# Reshaping a nanobody against a SprT-like protein

The target is a SprT-like domain-containing protein from Acidobacteriota, possibly just one domain of it. The site is mostly helical, combining a helix near the N-terminus with a loop and helix further along the chain.

Target sequence: MTKAALKHHRQRVRRALEYVKKRLKLDHEFVVVAGEPKEQFGLLDIQRSDRGTEDKKTWIVTFDADLVAGETMQALRRHAFHEMLHALTWPLFDETEAAIRRIPDSRVRQEVLSRALDARENIVYDLERKVGPLAFPHLPWNEP

Starting nanobody (VHH): EVQLVESGGGLVQAGGSLRLSCVASGITIETYEMAWYRQPPGNERDWVATIFGGETDYADSVKGRFTVSRDNAKNTLYLQMNSLEPEDTATYYCWDGDNNIWGQGTLVTVSS

The two are predicted to dock like this:
């Protein structure tokens, strides 16, 4: 992928995130970066910045350029909503992980963490499937 | 059924100007992300310019020489190309980013 095309698809991801942010009236700030050309994550992946401030929430959104190039803007908006659900539930996950880290038995700690991660994914998926069509009725919710 | 039809390509001398048109049907381009791409002979398709809402963006190689615009009443996207160089020789494609639809392209040849 050329440098210019990469710049274009970064802008598309940013616009999809801003679309979701505007419709949900959120104040999240995004730094959008291209991921490595490896199949280690899906279309988009969101992480909280280690430099987060109490006054602003800064989020790093990594995108797979080859996958994004094959997607419509409407599909990107759907994926952006999925990542926003991870951002919105992030404080609960932080507290849950902190509590799990205090478990002294490493076997129990790993088991509880695994179950907590699964529960988090299930909640985000369920919210996306149930709230997405209500909040964004024109997006392609029936597509992979 | 979205269709994009480019026109206005042709042969032009270096330093010259050319305006490309892309007539859209099946969509209303006013609210869509629309772009121009180009494919030089023997090379991959590359981004040229985007218009979305009131914003425009350009690849560094064309900035200051090319202008993307649209006429919402005619549902038509334009690319004004000035100060053309032989390196601008390519097939130019109109792209609808909301539906991921391409036109069939129009050939631009810039002679030295």

The target's N-terminal helix presents a basic face that includes K7, H8, R12, R14 and R15. Beside it, loop residues E71 and T72 lead into the helix carrying M73, Q74 and R77. All structures and outcomes here are computed, and none has been tested at the bench. Substitutions are always in the binder.

## 1. Y32H+D98N

Y32, in CDR1, has no steady contact with the target, while D98, in CDR3, hydrogen-bonds to target Q74. I read the prediction for Y32H+D98N as a gain in binding over the start, and both substitutions carry forward.

H32 also lacks a steady partner, and N98 only brushes target T72, M73 and Q74. Elsewhere, binder K63 no longer sits near the like-charged target K7, and binder N100 loses a hydrogen bond to the target's G70 backbone. These contacts do not clearly explain the gain.

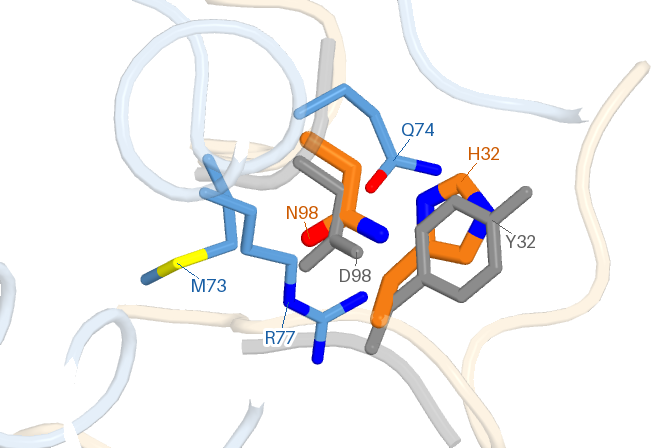
Y32H+D98N is shown with target M73, Q74 and R77, with old side chains gray, new ones orange and target residues blue. Here and below, any dashes link polar atoms that lie close in one sampled model; the description keeps to bonds found in a majority of the models.

## 2. G97P+N99G

In CDR3, G97 makes a backbone-to-backbone hydrogen bond with target M73, and N99 grazes target T72. With G97P+N99G, predicted binding heads sharply downward from the best design so far.

The mutant cannot be placed reliably on the target. Proline has no amide hydrogen and restricts the backbone, so it may break the pairing with M73, though G99 could also loosen the loop.

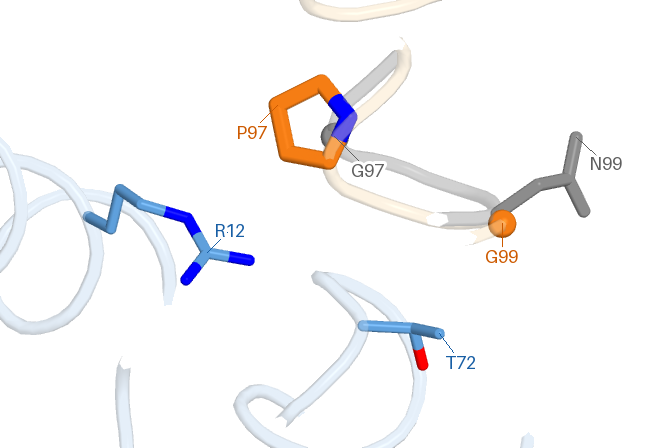
G97P+N99G is overlaid on the earlier design's pose, with target R12 and T72.

## 3. T50I+F52E

In CDR2, T50 hydrogen-bonds to target H8, and F52 rests against target R15 and M73. T50I+F52E is predicted to weaken binding greatly.

No dependable binding arrangement emerges. Isoleucine replaces a hydroxyl with nonpolar bulk, and glutamate puts a charge where a ring met methionine. Either could be responsible.

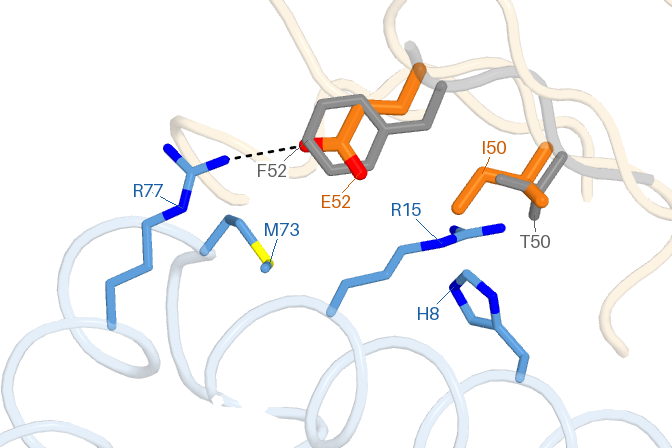
T50I+F52E is shown with target H8, R15, M73 and R77.

## 4. E55L+G97L

E55, in CDR2, forms a salt bridge with target R15, while G97 pairs with the target's M73 backbone. The E55L+G97L mutant is modelled as a far weaker binder than the best design so far.

Its position on the target is uncertain. I suspect that losing an acid beside the basic helix is costly, and leucine may fit poorly at 97, but the two effects cannot be separated.

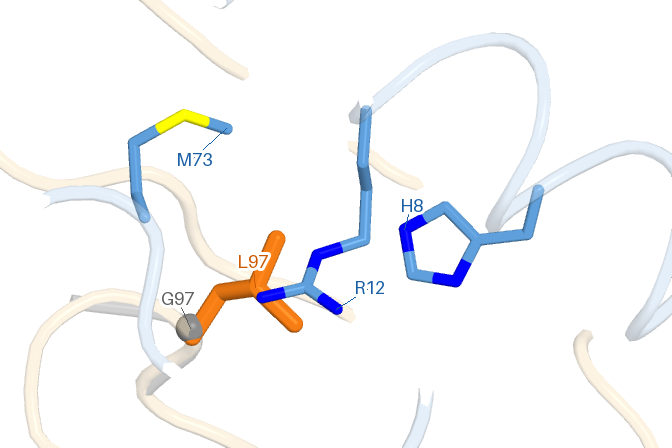
G97L is overlaid on the earlier design's pose, with target H8, R12 and M73.

## 5. T50I+N98K

T50 has its hydrogen bond to target H8, and N98 lightly touches target T72, M73 and Q74. As I see it, T50I+N98K is a large loss for predicted binding.

The new contacts cannot be trusted. A second failure containing I50 casts suspicion on it, although K98 also brings positive charge toward an already basic site.

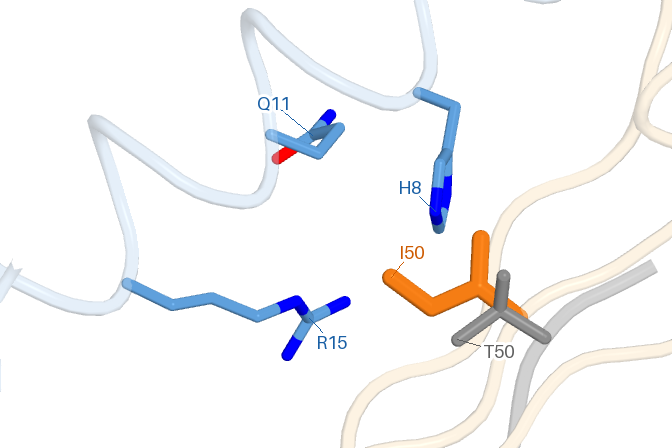
T50I is shown with target H8, Q11 and R15.

## 6. F52A+G97D

F52 lies against target R15 and M73, and G97 holds M73 through the backbone. For F52A+G97D, the direction of predicted binding is upward, and this becomes the best design so far.

A52 still touches R15. D97 keeps the backbone pairing, adds a hydrogen bond to the M73 backbone, nestles against target R12 and M73, and forms a salt bridge with R12. Binder E33 gives up target H8 and R12, settles against R15 and M73, and gains a salt bridge to R77.

Aspartate plausibly takes over R12 while the smaller alanine gives E33 room to shift, so that more of the target's arginines meet an acid. Neither substitution is tested alone.

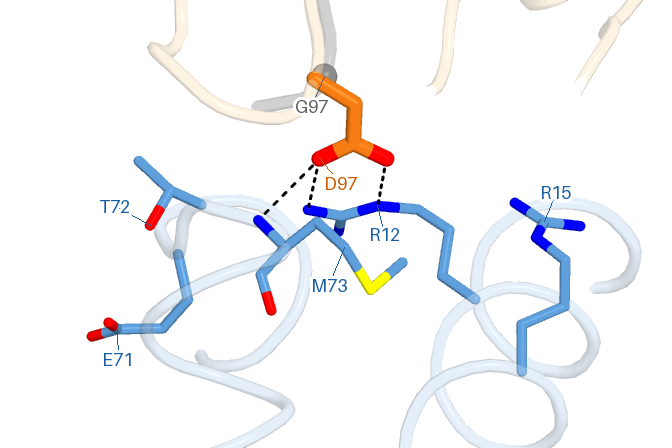
G97D is shown with target R12, R15, E71, T72 and M73.

## 7. E33Q+D97L

E33, in CDR1, now forms salt bridges with target R15 and R77, while D97 engages target R12 and M73. E33Q+D97L severely weakens computed binding.

The mutant finds no convincing placement. The likely cause is the removal of two negative charges facing arginines: glutamine can still hydrogen-bond, but neither replacement can form a salt bridge.

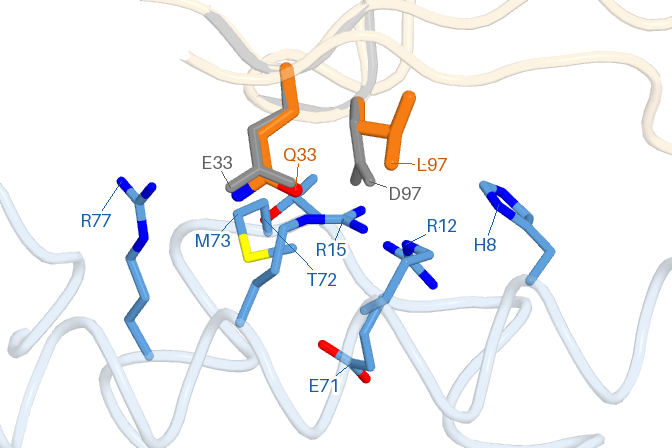
E33Q+D97L is overlaid on the earlier design's pose, with target residues including R12, R15, M73 and R77.

## 8. N99T+N100G

Both of these CDR3 asparagines just graze target T72. The N99T+N100G mutant is predicted to bind more strongly than the best design so far, and it takes that place.

T99 and G100 touch T72 just as lightly, and framework Y37 stops leaning on target H8 while keeping its hydrogen bond. Glycine might ease the loop's conformation, but the contacts offer no explanation.

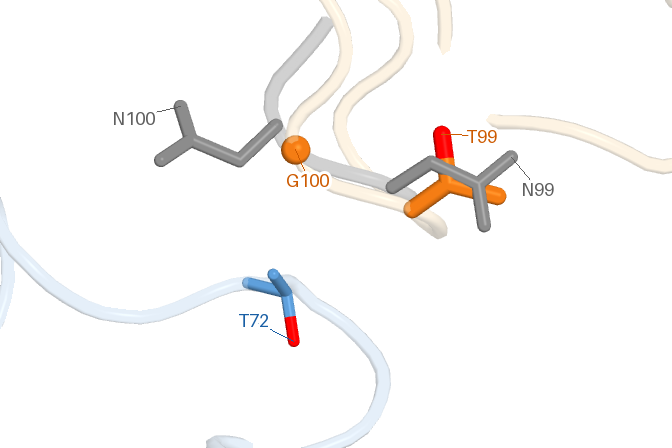
N99T+N100G is shown with target T72.

## 9. T56I+Y58F

In CDR2, T56 has no lasting target contact, and Y58 hydrogen-bonds through its backbone to target K7. To my eye, T56I+Y58F is a non-event for predicted binding, and it is not kept.

I56 finds no steady partner either, and F58 retains the bond to K7. That makes sense, since a backbone bond should not need the tyrosine hydroxyl.

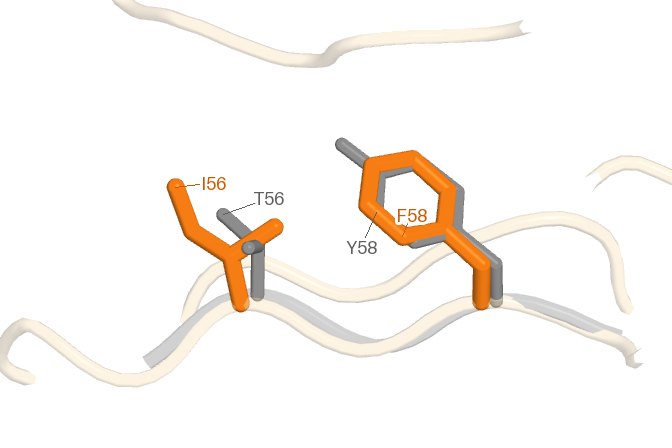
T56I+Y58F is shown with no target residue close enough to draw.

## 10. D97W+T99Y

D97 ties together target R12 and M73, while T99 skims target T72. With D97W+T99Y, expected binding moves steeply downward.

No reliable complex emerges. Tryptophan cannot replace the salt bridge to R12, and two large rings may crowd CDR3 against the target's loop.

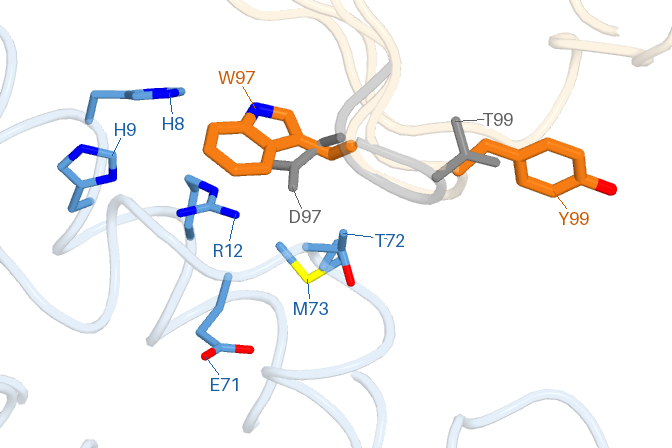
D97W+T99Y is overlaid on the earlier design's pose, with target residues including R12, T72 and M73.

## 11. T50S+E55V

In the best design so far, T50 only brushes target H8 and R15, and E55 makes its salt bridge with target R14. T50S+E55V weakens predicted binding.

S50 hydrogen-bonds to H8, but V55 has no steady target contact. The lost salt bridge probably outweighs the new hydrogen bond.

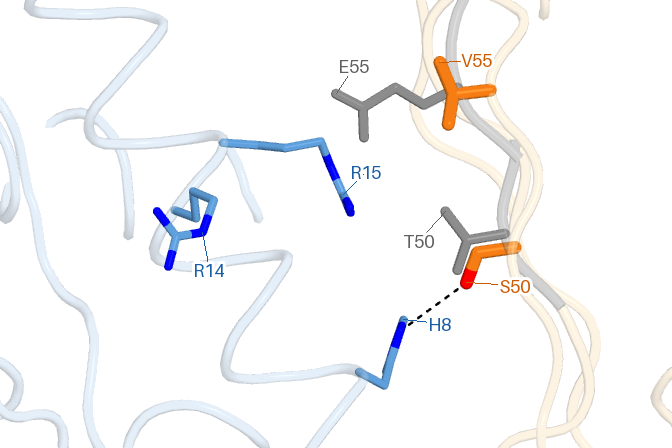
T50S+E55V is shown with target H8, R14 and R15.

## 12. A59F+N98S

A59, in CDR2, makes glancing contact with target A4, and N98 rests against target Q74. The A59F+N98S mutant is computed to bind far more weakly than the best design so far.

Its placement is too uncertain to read contacts from. Phenylalanine may be too large beside the N-terminal helix, or serine too short to lie against Q74.

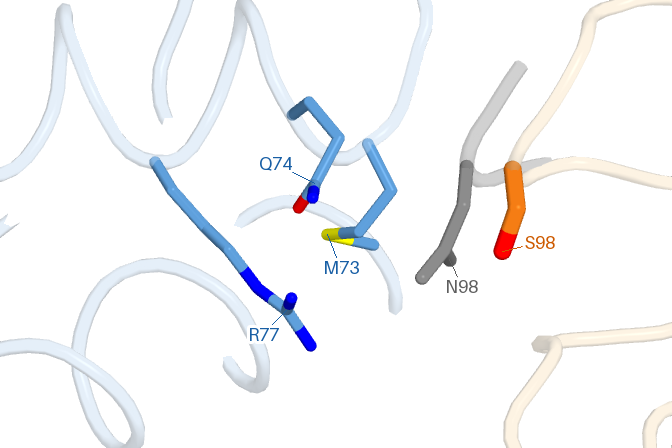
N98S is shown with target M73, Q74 and R77.

## 13. Y58W+D97R

The Y58 backbone bonds to target K7, and D97 pairs with target R12 and the M73 backbone. I take Y58W+D97R as a heavy loss for modelled binding.

There is no trustworthy bound structure. Charge reversal is the natural suspect, since R97 would face R12, although the larger ring at 58 may contribute.

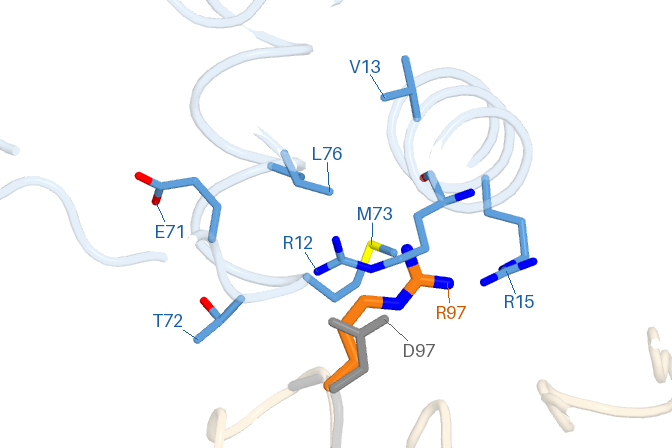
D97R is overlaid on the earlier design's pose, with target residues including R12, R15 and M73.

## 14. E55D+G100T

E55 forms its salt bridge with target R14, and G100 lightly contacts target T72. For E55D+G100T, the binding prediction points far downward.

The binding mode is unresolved. Aspartate keeps the charge but is one carbon shorter and may miss R14, while threonine may disfavor a loop shape that glycine allows.

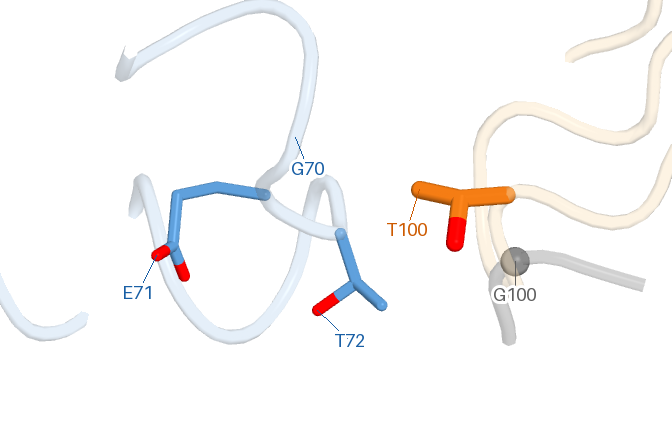
G100T is shown with target G70, E71 and T72.

## 15. E55D+D97W

E55 and D97 form salt bridges with target R14 and R12, respectively, and D97 also holds target M73. E55D+D97W is expected to weaken binding drastically.

Again the nanobody cannot be positioned with confidence. Shortening one acid and removing the other could cost both salt bridges. Each substitution appears in an earlier failure, but never alone.

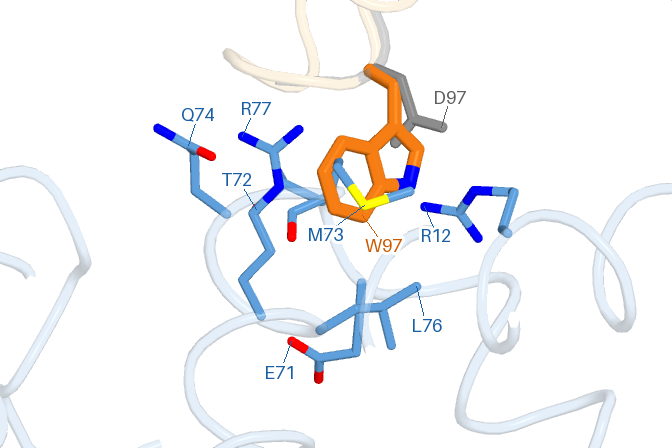
D97W is overlaid on the earlier design's pose, with target residues including R12, M73 and R77.

## The resulting design and what the target favors

The best design overall is mutant 8, which carries Y32H+F52A+G97D+D98N+N99T+N100G. It is predicted to bind far better than the start, with moderate confidence in the modelled interface.

Final sequence: EVQLVESGGGLVQAGGSLRLSCVASGITIETHEMAWYRQPPGNERDWVATIAGGETDYADSVKGRFTVSRDNAKNTLYLQMNSLEPEDTATYYCWDDNTGIWGQGTLVTVSS

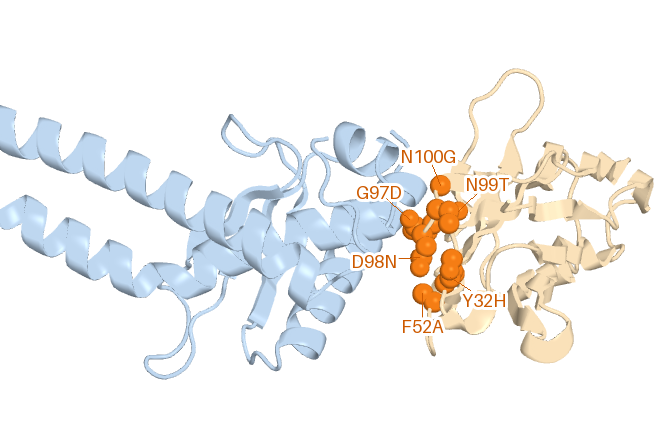
The whole final complex is shown with the target pale blue, the binder pale orange and side chains that differ from the start as orange spheres.

The predictions favor a binder that meets this basic site with well-placed acids: D97 for target R12, E33 for R15 and R77, E55 for R14, and D57 and D60 for K7. Aspartate seems especially suited to position 97, where it supplies a charge while preserving the backbone pairing with target M73. In the framework, Y37 and W47 hold target H8 and D46 holds target T2, though these positions, like 57 and 60, are never varied.

Around the acids, the favored design has modest side chains: threonine at 50, alanine at 52 against target R15, asparagine at 98 against target Q74, and threonine and glycine at 99 and 100. Positions 56 and 58 tolerate isoleucine and phenylalanine.

The predictions argue against proline, leucine, tryptophan or arginine at 97, against neutralizing E33, against shortening or neutralizing E55, and against added hydrophobic bulk at 50 or 59. Because every mutant changes two residues, each of these single-position preferences remains an inference.